Scientist: The target is a bacterial phosphotyrosine protein phosphatase I domain-containing protein: MNLMLNGLTNSKDTFSIQSRWFSQGGYFPPFLIFMNALFICSRNQWRSPTAETVFRRYPNVQARSAGTSPNARHTVSINDIAWADKIFVMEQKHKSRLQAQFPRALQYKEMIVLDIPDDYRYMDEELIEILKESVEPYLSR

The starting nanobody is: QVQLVESGGGLVQVGGSLRLSCVVSGSDFSLNDVGWYRQAPGKRREMVADILPVDFPVYAGSVKGRFTISRDNAKKTSYLQMNNVKPEDTGVYYCRLEEGLSYWGQGTQVTVSS

Here is the predicted structure of the unmutated complex.
Amino acid sequence: MNLMLNGLTNSKDTFSIQSRWFSQGGYFPPFLIFMNALFICSRNQWRSPTAETVFRRYPNVQARSAGTSPNARHTVSINDIAWADKIFVMEQKHKSRLQAQFPRALQYKEMIVLDIPDDYRYMDEELIEILKESVEPYLSR
Amino acid sequence: QVQLVESGGGLVQVGGSLRLSCVVSGSDFSLNDVGWYRQAPGKRREMVADILPVDFPVYAGSVKGRFTISRDNAKKTSYLQMNNVKPEDTGVYYCRLEEGLSYWGQGTQVTVSS
Repeated sequence: MNLMLNGLTNSKDTFSIQSRWFSQGGYFPPFLIFMNALFICSRNQWRSPTAETVFRRYPNVQARSAGTSPNARHTVSINDIAWADKIFVMEQKHKSRLQAQFPRALQYKEMIVLDIPDDYRYMDEELIEILKESVEPYLSR
Repeated sequence: QVQLVESGGGLVQVGGSLRLSCVVSGSDFSLNDVGWYRQAPGKRREMVADILPVDFPVYAGSVKGRFTISRDNAKKTSYLQMNNVKPEDTGVYYCRLEEGLSYWGQGTQVTVSS
């Protein structure tokens, strides 16, 4: 099987991967949408890294996280914006900051405000549940 | 222990001005985002303005052009200058400091009267 298939959707390796998913008793729905999901909070310390960890395990999702603060663990870049199919921000202020900094790059990007408060540390069980409930509807469409 | 103390609230006439202050202690103020939020009766707390550790503010659409957020890192203080106030601006105004998790002040009441 060809190496190009890991990054491309229309080759023999892509077909083999999809066959293995279907043969596992239907755990992978037939209408999977591949998606680059970018998760944003202020410091990239608790909420957005939790989202990245949770959703990277989804078979149809590539996940990244970043922060809006210059003091974030990973400060959001134009490359992150360009990579994303959907951008999930924890609060309205994150949307406002991204729009102020990257107005042209965001012109045609879907940005979802999750309204998840800054009350959770990394991988908090309640945070994981809220993230799954809030984000999953957008991963299928 | 991080403490935030808001002041400067009160009664103000429609079209008037008011300046709120938030003094922060017990933190590395200069490294953290600071913001102002408000809550009207029966409504959720909403963002009014936020400013990065550098002078880069963002505003809610409803206050853009009327309110100005600033910070003085030497005094560990944030200011919210409220100009041309409207009845919709009535509420309790809270200061927020983001240091990994967020810290909140007790709030200061602003009441806009005709």

Where do they meet?

Colleague: The site spans target residues Cys41 to Arg47, the Ser69 to Asn71 and Asp118 to Arg121 loops, and helical Lys93, Ser96, Arg97 and Ala100. Numbering is sequential along each chain. Replaced residues are always the nanobody's, and their contact partners the target's. The structures are models, so every effect on binding is predicted rather than measured.

Scientist: What about a first round with arginine in place of Ile51 and tryptophan in place of Leu101?

Colleague: Ile51 in CDR2 grazes Arg97, and Leu101 in CDR3 rests on Asp119. The variant is predicted to bind far worse than the start. No reliable pose emerges to show why.

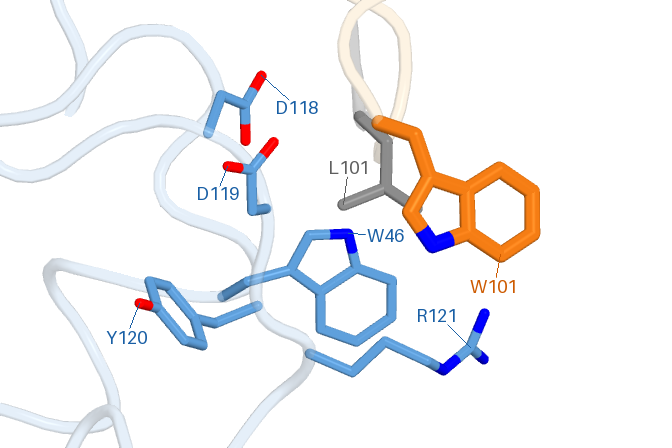
Tryptophan (orange) in place of Leu101 (gray), overlaid on the earlier pose near target Trp46 and Asp119 (blue). Here and below, any dashes link polar atoms that lie close in one sampled model; the text counts only contacts that most of the models share.

Scientist: And threonine in place of Leu31, leucine in place of Pro53 and asparagine in place of Leu101?

Colleague: In CDR1, Leu31's backbone hydrogen-bonds to Asn71. CDR2's Pro53 meets Pro70, and Leu101 meets Asp119. This greatly underperforms the start in silico, without a trustworthy pose to explain it.

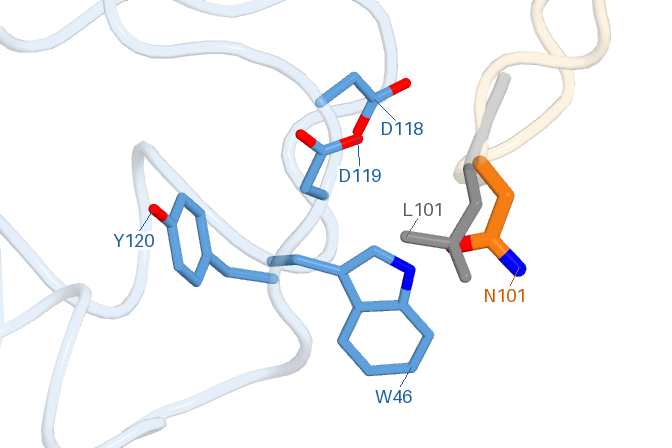
Asparagine in place of Leu101, overlaid on the earlier pose near target Trp46 and Asp119.

Scientist: Arginine in place of Leu52, tryptophan in place of Tyr59 and glycine in place of Leu101?

Colleague: In CDR2, Leu52 lies against Pro70 and Arg97, and Tyr59 brushes Ser96. Leu101 touches Asp119. Predicted binding is far worse than the start's, and the pose is uncertain. Arg97 might repel the new arginine.

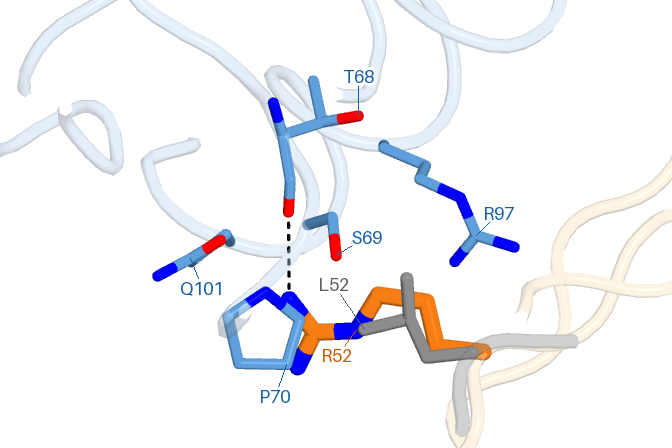
Arginine in place of Leu52, near target Pro70 and Arg97.

Scientist: How about aspartate in place of Leu52, threonine in place of Val54 and lysine in place of Val58?

Colleague: All are in CDR2. Leu52 meets Pro70 and Arg97, Val54 has no steady partner, and Val58 leans on Ser96 and Arg97. The variant underperforms heavily in silico, so the start remains the incumbent. There is no dependable pose, but lysine near Arg97 could bring like charges together.

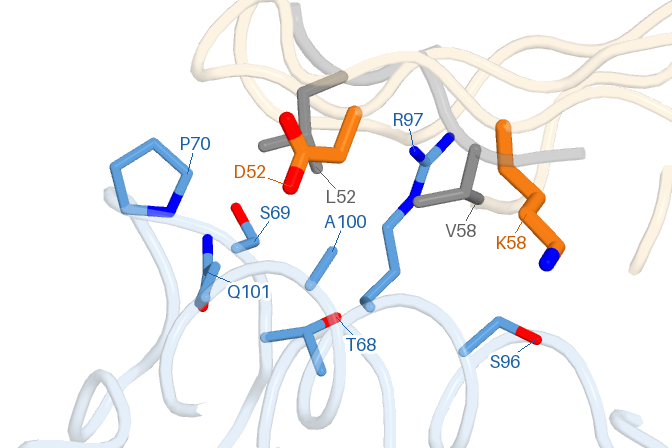
Aspartate in place of Leu52 and lysine in place of Val58, near target Pro70, Ser96 and Arg97.

Scientist: Aspartate in place of both Asn32 and Glu98?

Colleague: CDR1's Asn32 hydrogen-bonds to Arg43. CDR3's Glu98 hydrogen-bonds to Ser42 and pairs with Lys93, close to like-charged Asp118. This is predicted to bind better and becomes the incumbent. Asp32 forms a salt bridge with Arg43, while Asp98 keeps the same neighbours. Nanobody Arg96 now pairs with Asp118, and nanobody Leu101 reaches Arg121. Better charge pairing may explain the gain, though neither replacement is isolated.

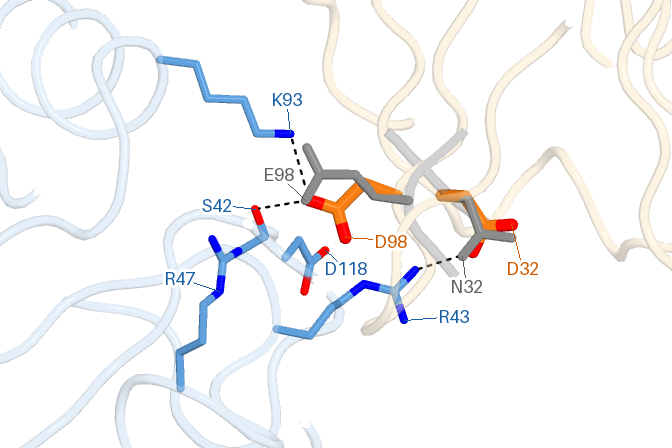
Aspartate in place of Asn32 and Glu98, near target Ser42, Arg43 and Lys93.

Scientist: What of lysine in place of Leu31, aspartate in place of Leu52 and threonine in place of Val54?

Colleague: Leu31's backbone bonds to Arg43 and Asn71, Leu52 meets Pro70 and Arg97, and Val54 still lacks a partner. The variant outperforms the incumbent in silico, and all three replacements carry forward. Lys31 keeps the backbone bonds, Thr54 grazes Pro70, and Asp52 gains a plausibly helpful salt bridge with Arg97. Round four also had Asp52 and Thr54, which casts suspicion on its Lys58, although the backgrounds differ.

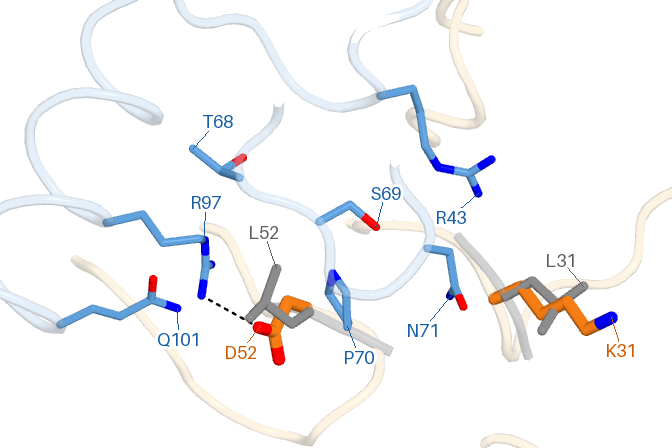
Aspartate in place of Leu52 and lysine in place of Leu31, near target Arg43, Asn71 and Arg97.

Scientist: Arginine in place of Gly100 and asparagine in place of Ser102?

Colleague: In CDR3, Gly100 skims Arg43, Gln45, Trp46 and Asp118, and Ser102 hydrogen-bonds to Asp118. The pair is predicted to bind better, giving a new incumbent. Neither new residue holds a steady contact. Elsewhere, nanobody Asp33 and Tyr37 gain hydrogen bonds to Ser69 and Lys93 respectively, and Asp52 meets Pro70. Nanobody Asp32 and Asp33 lose their salt bridges, while its Arg96 escapes like-charged Arg47. The benefit may come indirectly, from the interface resettling.

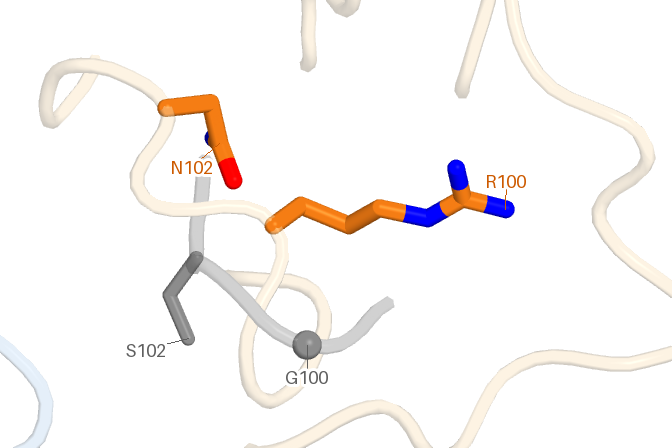
Arginine in place of Gly100 and asparagine in place of Ser102, with the old binder overlaid on the new pose and no target residue close enough to draw.

Scientist: Alanine in place of Asp32, leucine in place of Val58 and tyrosine in place of Arg96?

Colleague: Asp32 now only brushes Arg43, and Val58 rests on Ser96 and Arg97. CDR3's Arg96 bonds to Asp118's backbone and pairs with Asp119. In silico, this round underperforms by a wide margin. No credible pose results. Losing arginine beside that acidic loop is one possible cause.

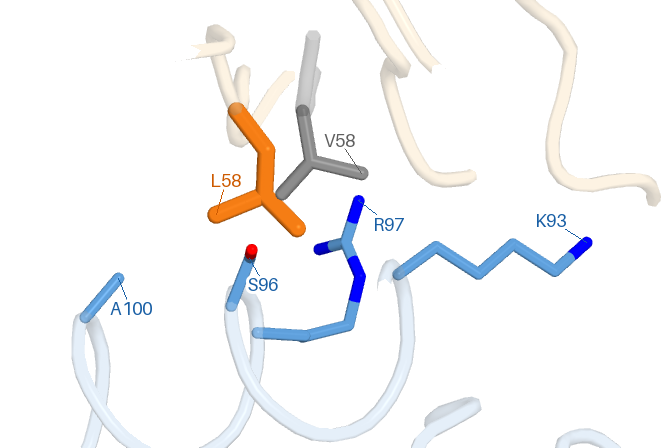
Leucine in place of Val58, near target Ser96 and Arg97.

Scientist: Serine in place of Thr54 and valine in place of Leu101?

Colleague: Thr54 sits against Pro70, and Leu101 against Trp46, Asp119, Tyr120 and Arg121. Predicted binding is about unchanged, so the incumbent stays. Ser54 only grazes Pro70, while Val101 keeps Asp119 and Arg121, suggesting a smaller hydrophobic residue suffices.

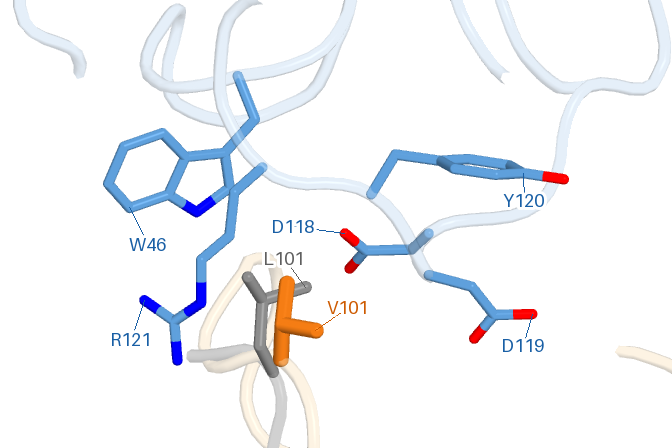
Valine in place of Leu101, near target Trp46, Asp119 and Arg121.

Scientist: And threonine in place of Lys31 with glycine in place of Pro53?

Colleague: Lys31 touches Asn71 and bonds through its backbone to Arg43 and Asn71. Pro53 meets Pro70. The variant roughly ties in silico and is not kept. Gly53 merely brushes Asn71, but Thr31 preserves lysine's contacts, probably because they depend mostly on the backbone.

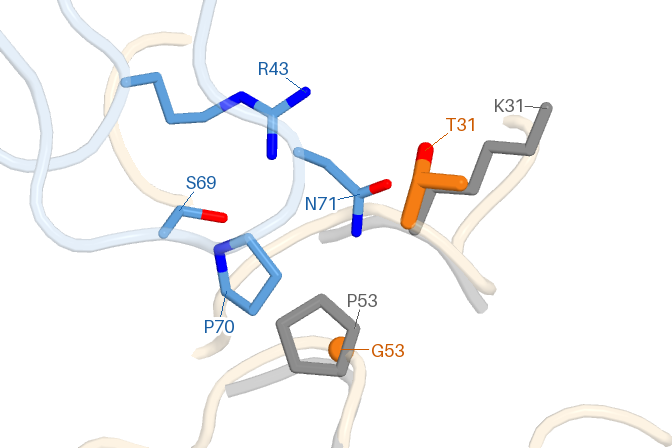
Threonine in place of Lys31 and glycine in place of Pro53, near target Arg43, Pro70 and Asn71.

Scientist: Glutamate in place of Asp98 and aspartate in place of Glu99?

Colleague: Asp98 engages Ser42 and Lys93. CDR3's Glu99 nestles against Cys41, Ser42, Arg43, Gln45 and Trp46, hydrogen-bonding to that stretch's backbone and pairing with Arg47. The swap is predicted to bind far worse. Glu98 loses Ser42, Asp99 loses Cys41 and Gln45, and both sit near acidic Asp118. Nanobody Asp50 also loses its bridge to Lys93, though Asp32 regains one with Arg43. Net charge is unchanged, so side-chain length likely matters.

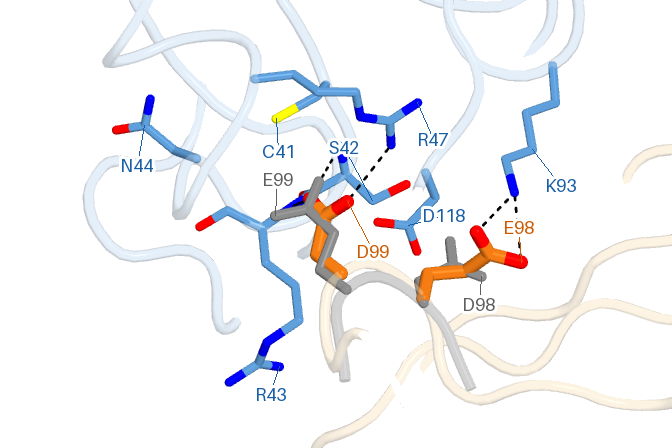
Glutamate in place of Asp98 and aspartate in place of Glu99, near target Ser42, Arg47 and Asp118.

Scientist: What about tyrosine in place of Asp52 and leucine in place of Phe56?

Colleague: Asp52 touches Pro70 and pairs with Arg97. CDR2's Phe56 covers target Ala100 and makes a backbone bond to Arg97. This underperforms in silico. Tyr52 hydrogen-bonds to Arg97 and Thr68's backbone, but the salt bridge goes, Leu56 loses Ala100, and nanobody Pro53 and Thr54 come off Pro70. Those losses seem to outweigh the gains.

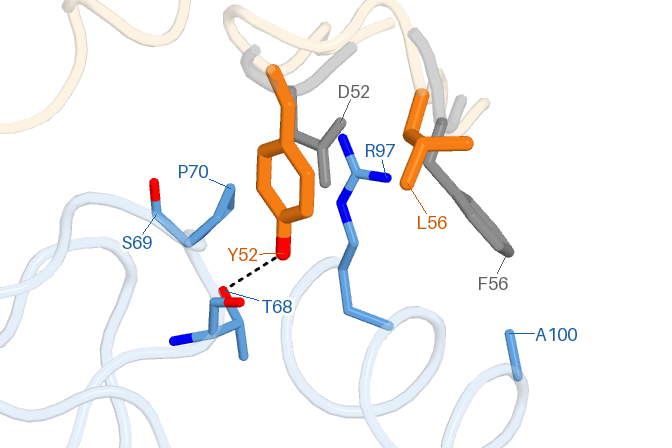
Tyrosine in place of Asp52 and leucine in place of Phe56, near target Pro70, Arg97 and Ala100.

Scientist: Glutamate in place of both Asp52 and Leu101, with asparagine in place of Glu99?

Colleague: Asp52 pairs with Arg97 and Glu99 with Arg47, while Leu101 lies against Trp46 and the Asp119 loop. Predicted binding is far worse, with no reliable pose. Asparagine cannot form a salt bridge, and Asp119 may repel Glu101, but the effects cannot be separated.

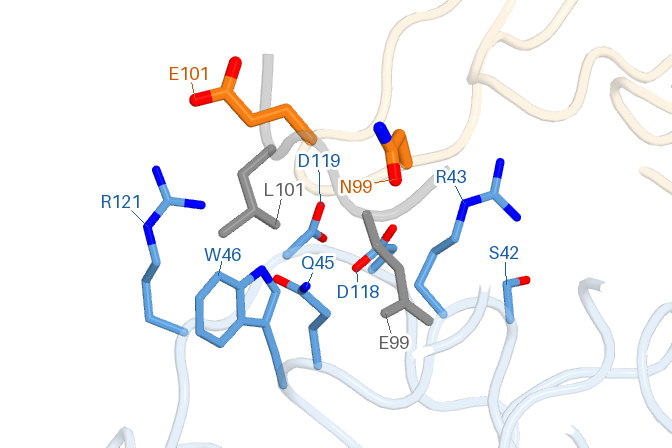
Asparagine in place of Glu99 and glutamate in place of Leu101, near target Trp46 and Asp119.

Scientist: Tyrosine in place of Asp33, lysine in place of Glu99 and methionine in place of Leu101?

Colleague: CDR1's Asp33 bonds to Ser69, Glu99 pairs with Arg47, and Leu101 touches Trp46 and the Asp119 loop. The variant greatly underperforms in silico. Its placement is uncertain, though lysine plausibly suits the space beside Arg47 poorly.

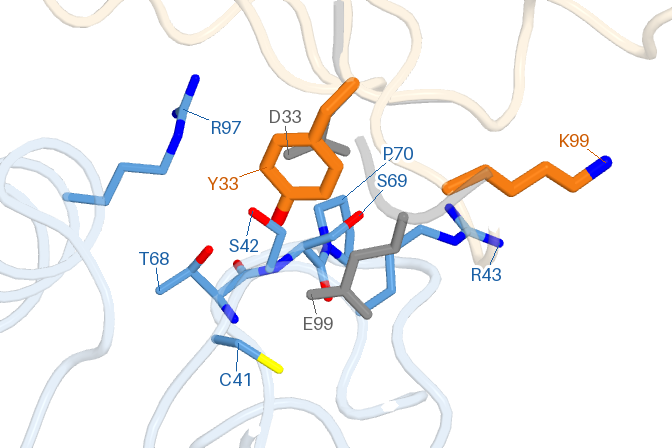
Lysine in place of Glu99 and tyrosine in place of Asp33, overlaid on the earlier pose near target Arg43 and Ser69.

Scientist: Glutamine in place of Asp52 and aspartate in place of Thr54?

Colleague: Both old residues touch Pro70, and Asp52 pairs with Arg97. Predicted binding hardly moves, and the incumbent stays. Asp54 just grazes Pro70. Gln52 still lies against Pro70 and Arg97, and its hydrogen bond to Thr68's backbone perhaps offsets the lost salt bridge.

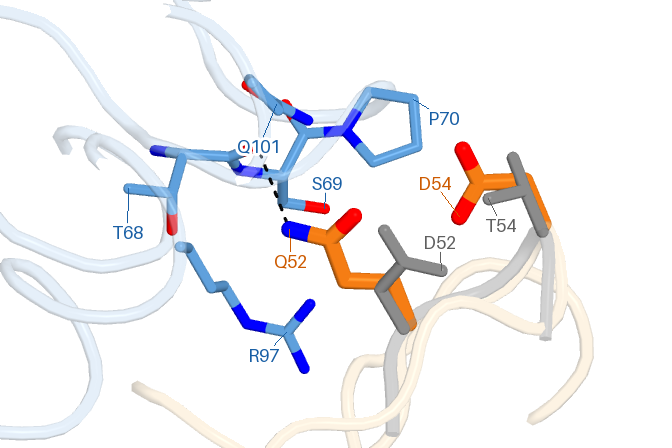
Glutamine in place of Asp52 and aspartate in place of Thr54, near target Thr68, Pro70 and Arg97.

Scientist: Serine in place of Asp52 and leucine in place of Thr54?

Colleague: Again, both old residues meet Pro70, and Asp52 also holds Arg97. This is predicted to bind worse. Leu54 keeps Pro70, but Ser52 scarcely reaches either partner, so it is probably too short.

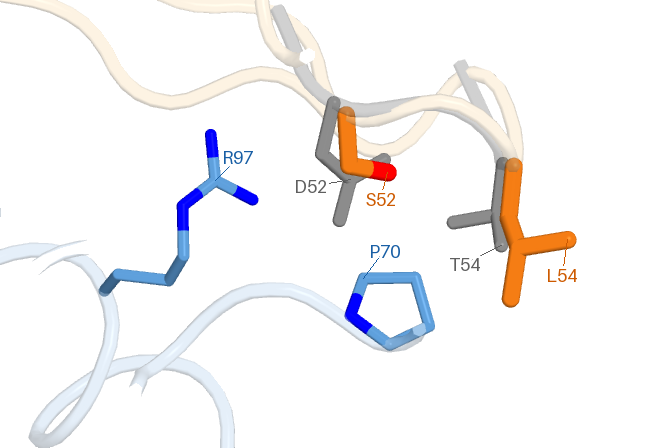
Serine in place of Asp52 and leucine in place of Thr54, near target Pro70 and Arg97.

Scientist: Which design leads overall?

Colleague: The one from round seven, predicted to bind far better than the start. It carries Lys31, Asp32, Asp52, Thr54, Asp98, Arg100 and Asn102: QVQLVESGGGLVQVGGSLRLSCVVSGSDFSKDDVGWYRQAPGKRREMVADIDPTDFPVYAGSVKGRFTISRDNAKKTSYLQMNNVKPEDTGVYYCRLDERLNYWGQGTQVTVSS

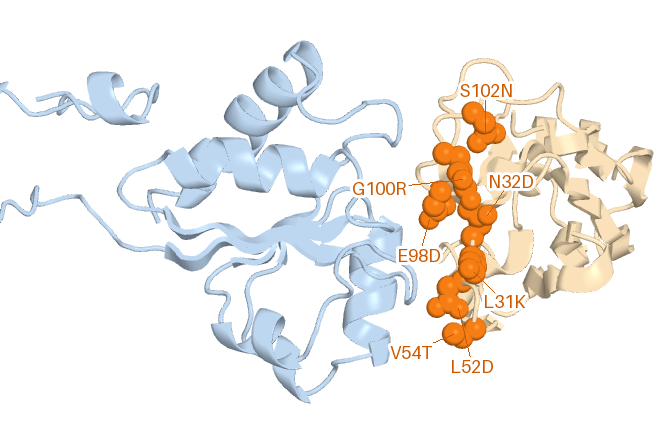
The final complex, with the target pale blue, the binder pale orange and side chains that differ from the start as orange spheres.

Scientist: So what does this target want from a binder?

Colleague: The predictions favor CDR3 acids of particular lengths: Asp98 for target Ser42 and Lys93, and Glu99 for the stretch from Cys41 to Arg47. Facing the target's Asp119 loop, they favor Arg96 and a modest hydrophobic residue at 101, leucine or valine.

In CDR2, they favor Asp50 against target Lys93 and Arg97, aspartate or glutamine at 52 to span Pro70 and Arg97, and hydrophobic Phe56 and Val58 against the helix. Nanobody positions 31, 53 and 54 look more tolerant.

They argue against positive charge at 52 or 58, exchanging the acids at 98 and 99, and removing the charge at 96 or 99, though each warning is inferred from combined replacements.